Substitutions in a minibinder against a LysR substrate binding domain

The target was a LysR substrate binding domain-containing protein from Pseudomonadota.

Target sequence: MVNRLSAQFCPEYFPWQHADGQSMPWLIAIRMGELADSSLLSRRLPPYQIGCYASPEYLSRCTPPEHSNDLIGHKTINLRYQNTGQLFRWPFRVGEREIEIVPSSTIIVEASEAVIAAITAGAGIGMAANFMVASLVRDKKLVPVLADFAIERRNISAVWHESRRSNPAVRAFLDHMLKHL

Starting binder sequence: MKLTKEEIEEKIPFGVSDADDEELIQVMRYLAKQFAEHYLPGGDYILRSYEKDGVEYFEIELLDE

A model of the two together, with the target as the first chain:
């Protein structure tokens, strides 16, 4: 019981949740798992998938990968997280387990939009959430790669305080998420 | 169907309740940008992020036109 004992000092803790008139630090938040604070409103979001994509043009110049191990032979575009400076670790579903790979990428960007632009331009293989590329895949500008290895993210909720129950920005953001996830 | 200036604050904060969930933070950042493009009144905006008390916050600040 290593790191879990330290987390038990403040489990399920949301660091905002004073109903005594403290301002809410956020309009709406996203979280995994169940809520402990009944003063929050919530809406479960649809699941989404994380998977690899490339343009048909890139794939015309190579043998498409058939396993995550084949990424070594490909050009890859990766993401550096702005908040930590760490590279995105690519999750893959292999049987009943999830593995993570950090490809040796020569193109590293700091926004999902930049990943999508680079793979659409034929620069290589990149990883994205399916909702981010849905129109590009429908229009055949991107093609899923390693689709059998894509990972599904579930049990994600949007949460907001009851004082913002009728807030138009909350409503619009929820509607946006529910339409596009 | 854009929101009006009367319906929003100058700064619109969003959150991810676990600042260690880097993938979810990136998803929220993407969604916040799409929201700003499709629902906020015209003009430019700044998206800022910061961590406080184990929560990653995103703040959309509307720039005056």
């Amino acid at each position: 019981m290593v790191n879990r004992l330290s987390a038990q000092f403040c489990p399920e803790y949301f660091p905002w949740q004073h109903a005594d008139g403290q301002s809410m630090p956020w309009l709406i938040a996203i979280r995994m798992g169940e809520l402990a604070d009944s003063s929050l409103l919530s809406r479960r979001l649809p699941p989404y998938q994380i998977g690899c994509y490339a343009s048909p043009e890139y794939l015309s110049r190579c043998t498409p990968p058939e396993h995550s191990n084949d990424l070594i032979g490909h050009k890859t575009i990766n993401l550096r997280y702005q908040n930590t400076g760490q590279l995105f670790r690519w999750p893959f579903r292999v049987g009943e387990r999830e593995i993570e790979i950090v490809p040796s990428s020569t193109i590293i960007v700091e926004a999902s939009e930049a990943v999508i632009a680079a793979i659409t331009a034929g620069a290589g293989i990149g990883m994205a959430a399916n909702f981010m590329v849905a129109s590009l895949v429908r229009d055949k500008k991107l093609v899923p790669v390693l689709a059998d290895f894509a990972i599904e993210r579930r049990n994600i909720s949007a949460v907001w305080h009851e004082s913002r129950r009728s807030n138009p920005a909350v409503r619009a953001f929820l509607d946006h998420m529910l339409k596009h996830l | 169907m854009k929101l009006t200036k009367e319906e929003i604050e100058e700064k619109i904060p969003f959150g991810v309740s676990d600042a260690d969930d880097e993938e979810l933070i990136q998803v929220m950042r993407y969604l916040a940008k799409q929201f700003a493009e499709h629902y906020l009144p015209g003009g430019d905006y700044i998206l800022r992020s910061y961590e406080k008390d184990g929560v990653e916050y995103f703040e959309i600040e509307l720039l005056d036109e």

All structures and binding effects described here were inferred by computation, and none was measured.

Design 1. The L3Y+F14S+E23A mutant looked like a large step backward in predicted binding from the starting binder, which was the initial baseline. In that binder, loop residue L3 rested on target P168, A169 and A172, strand residue F14 on target I28 and F173, and helix residue E23 formed a salt bridge with target R153. The mutant could not be placed reliably. Removing both an aromatic contact and a charge pair may have been costly, but the effects were not separated.

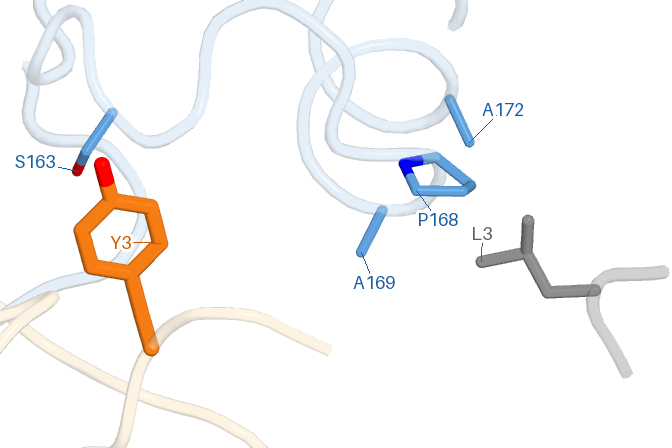
L3Y overlaid on the baseline pose near target P168, A169 and A172, with the old side chain gray, the new one orange and target residues blue. The close-ups each come from a single predicted structure, whose polar contacts are dashed; the description keeps to bonds found in a majority of the models.

Design 2. Computationally, the binder carrying F14V+M28Y+R29E bound unfavorably compared with the baseline. Binder F14 and M28 had shared a nonpolar patch formed by target I28, I30 and F173, while helix residue R29 only grazed target Q82. No dependable pose emerged. Valine may have covered too little of the patch, or the tyrosine hydroxyl may have suited it poorly.

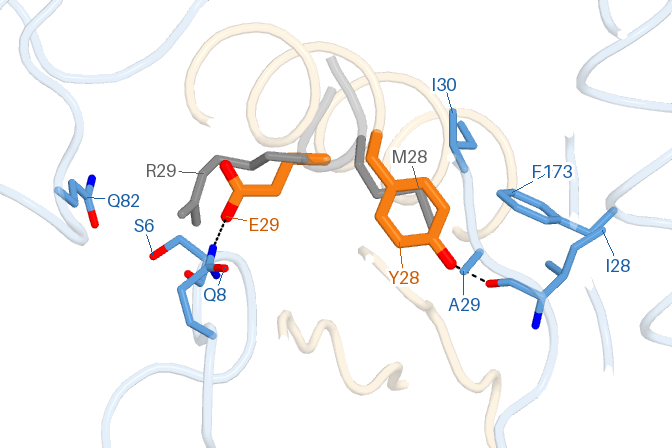
M28Y and R29E with target I28, I30, Q82 and F173.

Design 3. The P13D+M28F+Y57W variant was predicted to bind the target far worse. Binder P13, in the first strand, and Y57, in the third, had both lain against target P25 and W26. A charge or a larger ring may have fitted that nonpolar loop badly, although the pose was too uncertain to show this or to judge F28.

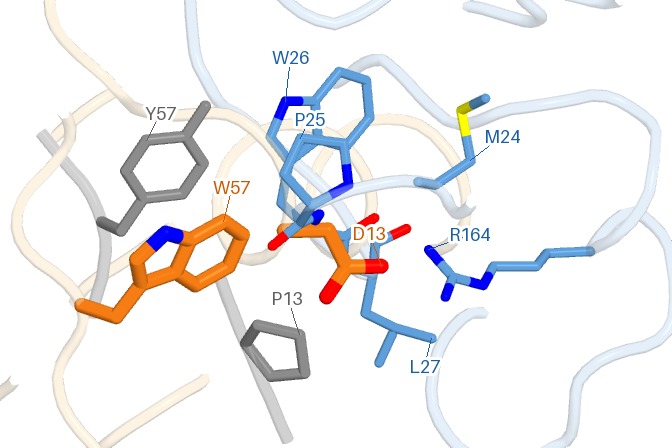
P13D and Y57W overlaid on the baseline pose near target P25, W26 and L27.

Design 4. Relative to the baseline, V16L+Y30L+Y57T was expected to bind far worse. Binder V16 had only brushed target I30, but helix residue Y30 had covered target E113, F131 and M132. The variant had no well-defined placement. Losing the rings of both Y30 and Y57 plausibly weakened two separate parts of the interface.

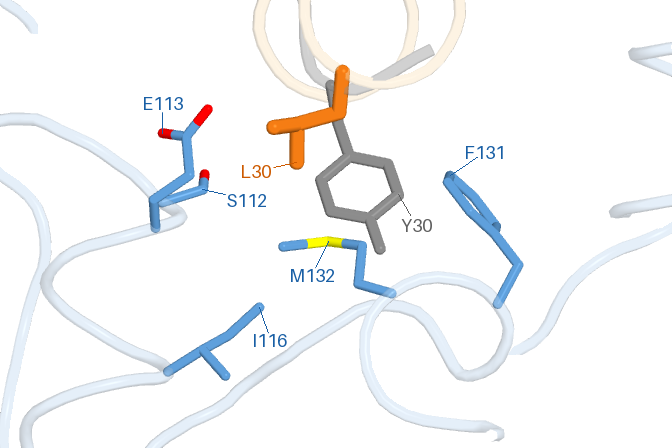
Y30L with target E113, F131 and M132.

Design 5. The E23A+Y30L+L31R change hurt predicted binding severely. It removed the salt bridge to target R153 and the ring of binder Y30, and put a charge where helix residue L31 had met the nonpolar target residues F131 and M177. Any of these could have contributed, and no reliable complex was obtained.

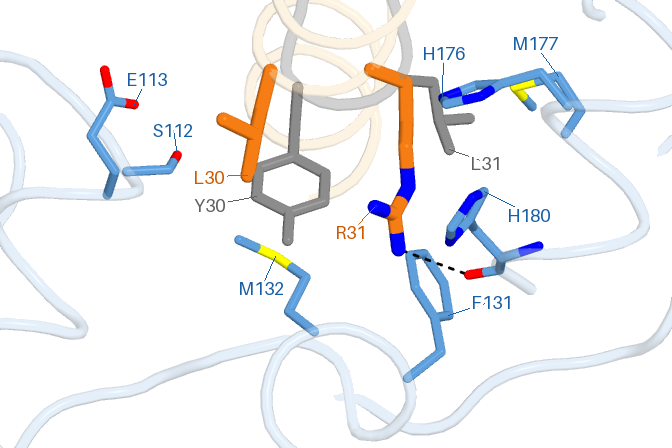
L31R and Y30L with target E113, F131, M132 and M177.

Design 6. The P13V+M28F+E56Y mutant looked like an improvement in predicted binding and became the baseline. Binder V13 kept the contacts with target P25 and W26 and the backbone hydrogen bond to target L27. F28 stayed on target I30 and reached target L45 and M177, while third-strand Y56 lay against target N83, which glutamate had hardly reached. Fuller packing was a likely explanation, though no substitution could be credited alone. The result suggested that M28F was not by itself responsible for the loss in design 3.

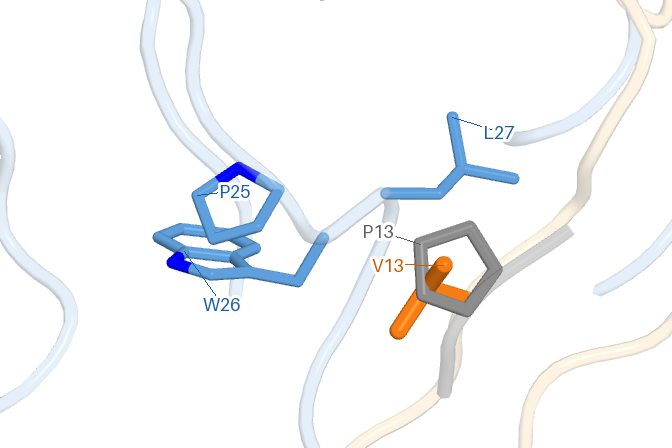
P13V with target P25, W26 and L27.

Design 7. Computationally, the binder carrying S17L+A19S+D22 in place of E22 (E22D) bound favorably compared with the baseline and replaced it. Loop residue L17 retained the backbone pairing with target I30 and added packing on target W26 and A29, which suited a nonpolar side chain. In the helix, the shorter D22 hydrogen-bonded to target N83 as well as T84, whereas S19 made no lasting contact. Binder V16 also settled on target I30, and D18 bonded to the backbone of target M32, suggesting a closer fit along this whole segment.

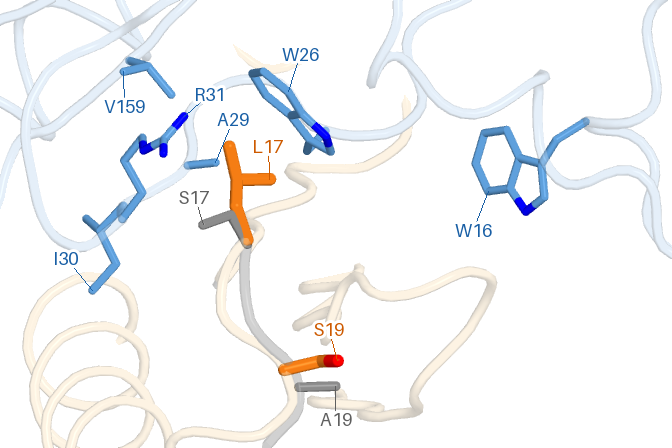
S17L and A19S with target W26, A29, I30 and R31.

Design 8. The I25W+Y30Q+V55S variant was predicted to bind the target worse. Binder Q30 gained a hydrogen bond to target E113 but left target F131. W25 touched target N83 as isoleucine had, and S55 made no persistent contact. The binder shifted, and its D18 lost hold of target M32. The new polar contacts apparently did not make up for those lost.

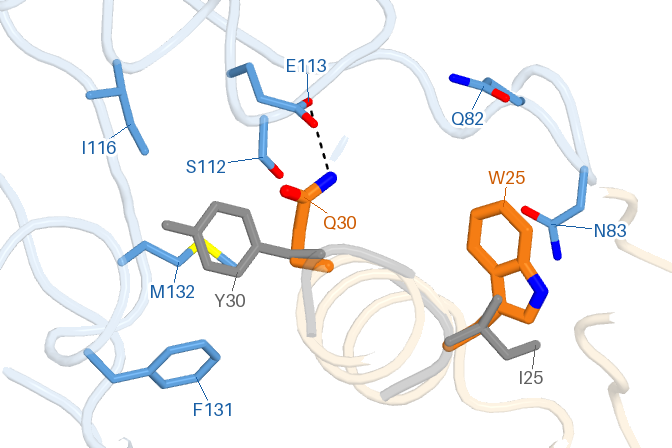
Y30Q and I25W with target N83, E113, F131 and M132.

Design 9. Relative to the baseline, I12R+I25V+Y30R was expected to bind far worse. Binder R30 lost target F131 without forming a salt bridge to target E113, V25 fell short of target N83, and R12 remained marginal. In the shifted pose, binder G15 also lost its backbone hydrogen bonds to target I28 and I30. This weakened strand pairing may explain the size of the decline.

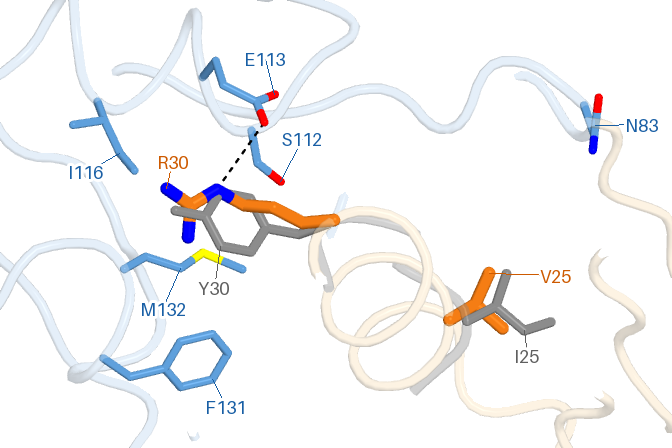
Y30R and I25V with target N83, E113, F131 and M132.

Design 10. The L17K+E23L+L31Y change hurt modelled binding greatly. It charged the side chain that had covered target W26 and A29, removed the partner of target R153, and enlarged the residue beside target F131. With no trustworthy pose, these possible causes could not be distinguished.

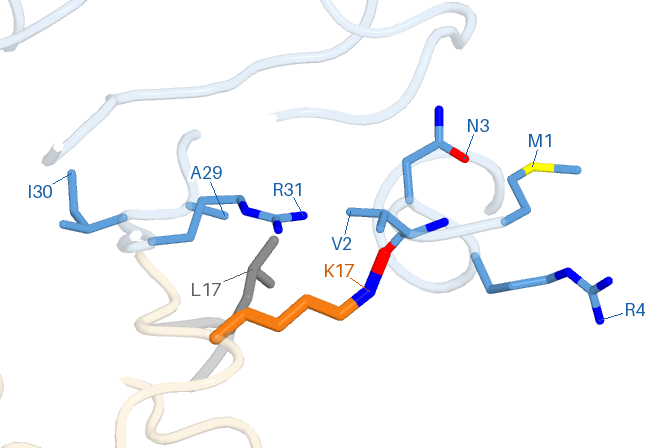
L17K with target A29, I30 and R31.

Design 11. The V13Y+K52M+D53F mutant looked essentially unchanged in predicted binding and was not kept. Binder Y13 exchanged its contacts with target P25, W26 and L27 for target W16. M52 and F53, at positions previously free of steady contact, reached target F14 and Q17, respectively. These peripheral gains may simply have offset the losses.

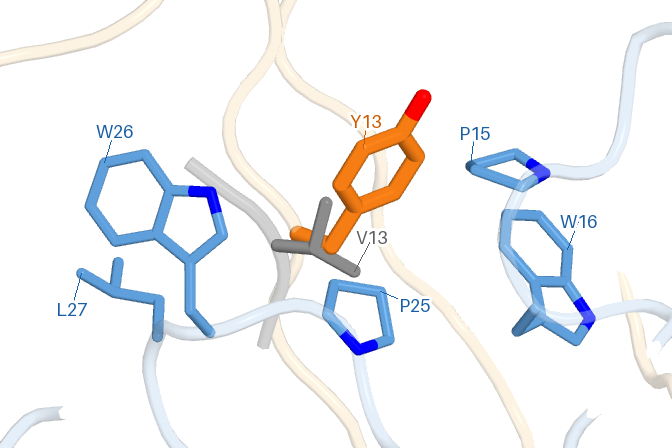
V13Y with target W16, P25, W26 and L27.

Design 12. Computationally, the binder carrying E7S+R29P+Y57I bound less well than the baseline. Binder S7 still touched target P168, but P29 lost the hydrogen bond that arginine had by now formed with target Q82. I57 left target P25 and only skimmed target W26, and the pose moved. Both the missing ring and a proline within the helix were plausible liabilities.

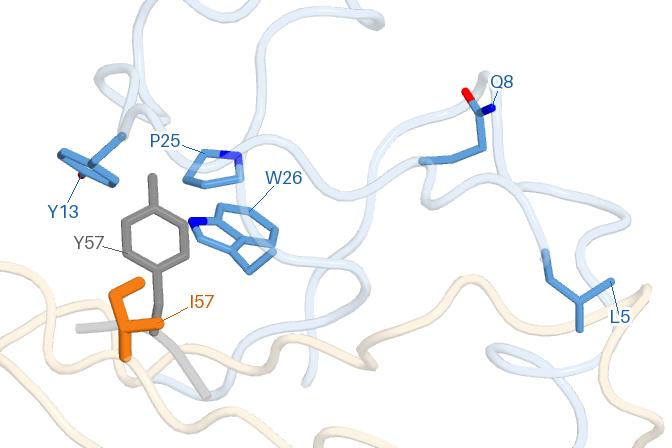
Y57I with target P25 and W26.

Design 13. The G15A+V16I+L31H variant was predicted to bind the target about as well, and the baseline stood. Binder A15 preserved the strand pairing and touched target W26 and A29, although L17 lost its own contact with that tryptophan. I16 stayed on target I30, while H31 met target F131 and M177 and hydrogen-bonded to target H176. A methyl group at binder position 15 and a compact polar ring at 31 thus seemed tolerable in this combination.

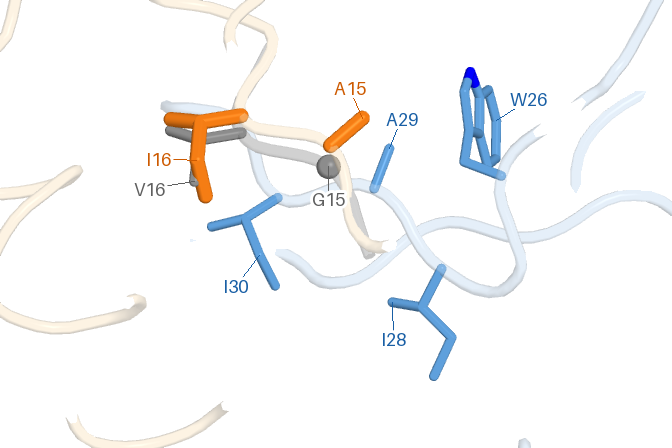
G15A and V16I with target W26, I28, A29 and I30.

Design 14. Relative to the baseline, G15I+L24M+E59S was expected to bind worse. Binder I15 touched the same target residues as alanine had, but the pose shifted, parting binder L17 from target W26 and binder D18 from target M32. Helix residue M24 lacked leucine's contact with target I30, and S59 stayed off the interface. Crowding at position 15 or poorer packing at 24 could have been responsible.

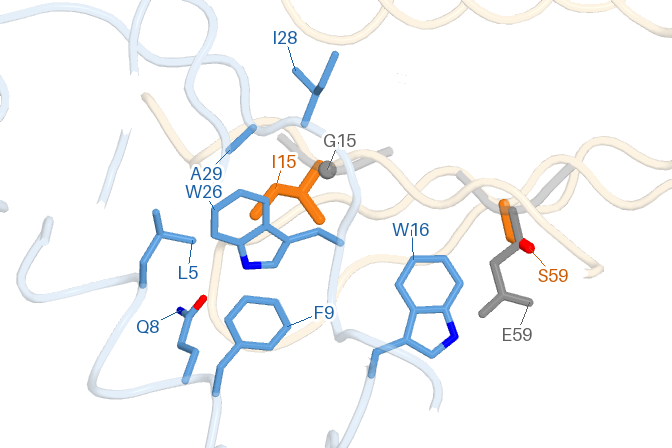
G15I and E59S with target W26, I28 and A29.

Design 15. The E7D+K11N+E23R change was neutral for predicted binding and was not carried forward. Binder R23 left target I50 and R153 to lie against target F88 and P91 and form salt bridges with target E98 and E100. Meanwhile, binder D21 took over target R153, which may explain why the charge reversal was tolerated. D7 kept the contact with target P168, and N11 made no steady contact.

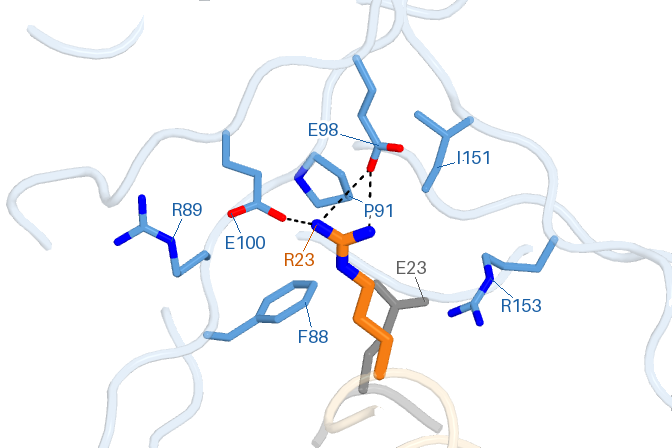
E23R with target F88, P91, E98, E100 and R153.

Design 16. The V13I+F28D+E59Q mutant looked like a major setback in predicted binding. Binder F28 had occupied the nonpolar surface at target I30 and F173, where burying a carboxylate would be costly. Because V13I was conservative and position 59 had no stable target contact, F28D was the likeliest cause, although no credible pose was available to confirm it.

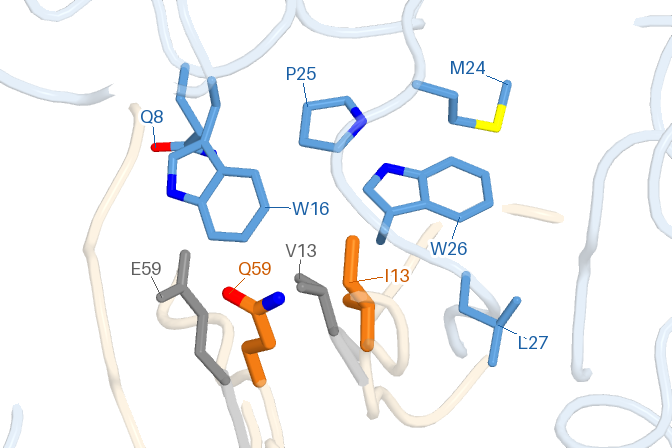
V13I and E59Q overlaid on the baseline pose near target P25, W26 and L27.

Design 17. Computationally, the binder carrying L31I+A32F+F35L bound better than the baseline and took its place. In an adjusted pose, binder I31 reached target M177 and L181 as well as F131, and F32 touched target I30 where alanine had made no steady contact. The smaller L35 kept target F173 and H176 but released target A172. Binder L3 and Y39 also closed on target F173, and binder E9 paired with target R164. Together, these gains apparently outweighed losses that included the hydrogen bond from binder Q26 to target S112.

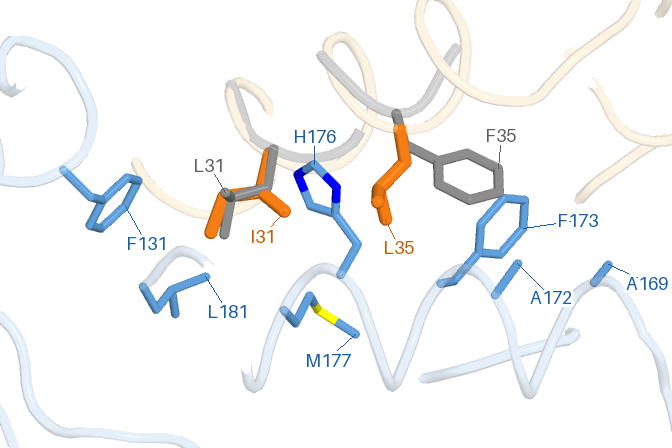
F35L and L31I with target F131, F173, H176, M177 and L181.

Design 18. The L3M+V13W+F32L variant was predicted to bind the target far worse. Binder M3 lost leucine's contacts with target P168, A169 and F173, and L32 moved from target I30 to F173. W13 kept the backbone bond to target L27 and lay against target F14 and W26. As the pose shifted, binder E7 and E9 also released target P168 and R164, suggesting that the binder's N-terminal loop had lost its anchorage.

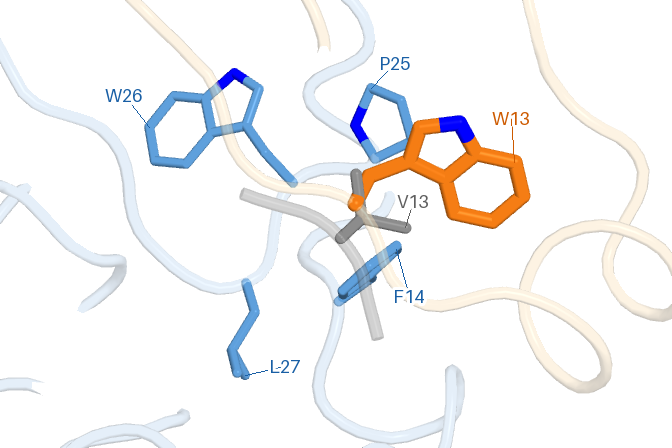
V13W with target F14, P25, W26 and L27.

Design 17 was the best overall, with predicted binding far better than that of the starting binder. It combined P13V+M28F+E56Y, S17L+A19S+E22D and L31I+A32F+F35L.

Final binder sequence: MKLTKEEIEEKIVFGVLDSDDDELIQVFRYIFKQLAEHYLPGGDYILRSYEKDGVYYFEIELLDE

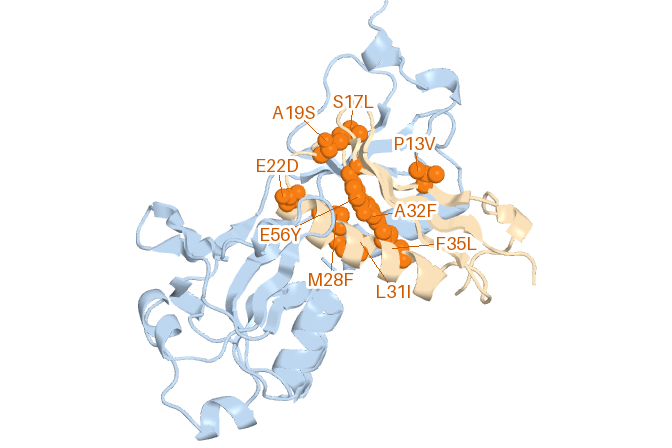
The final complex, with the target pale blue, the binder pale orange and side chains that differ from the start shown as orange spheres.

The predictions favored a binder that paired a strand with the target backbone and laid a hydrophobic helix face beside it. Because substitutions always came in groups, preferences at single positions remain inferences. Binder positions 13, 15 and 17 supplied the backbone bonds to target L27, I28 and I30, and fared best with valine at 13, glycine or alanine at 15, and leucine at 17. On the helix, nonpolar L24, V27, F28, I31, F32 and L35 covered the surface around target I30, F131, I156, F173 and M177. Binder L3 and the aromatic F14 and Y39 also converged on target F173. Tyrosine was favored at binder position 30, against target F131 and M132, and at 57, against target P25 and W26. Every design that replaced F14, Y30 or Y57 lost ground.

Around this core, the predictions favored polar partners: binder D22 for target N83 and T84, and binder E9, E23 and K33 for target R164, R153 and E113, respectively. Binder position 23 also tolerated arginine when alternative salt bridges formed, whereas designs with an uncharged residue there fared poorly. The predictions likewise disfavored designs with a charge at binder position 13, 17, 28 or 31, a bulky residue at 15, or proline within the helix.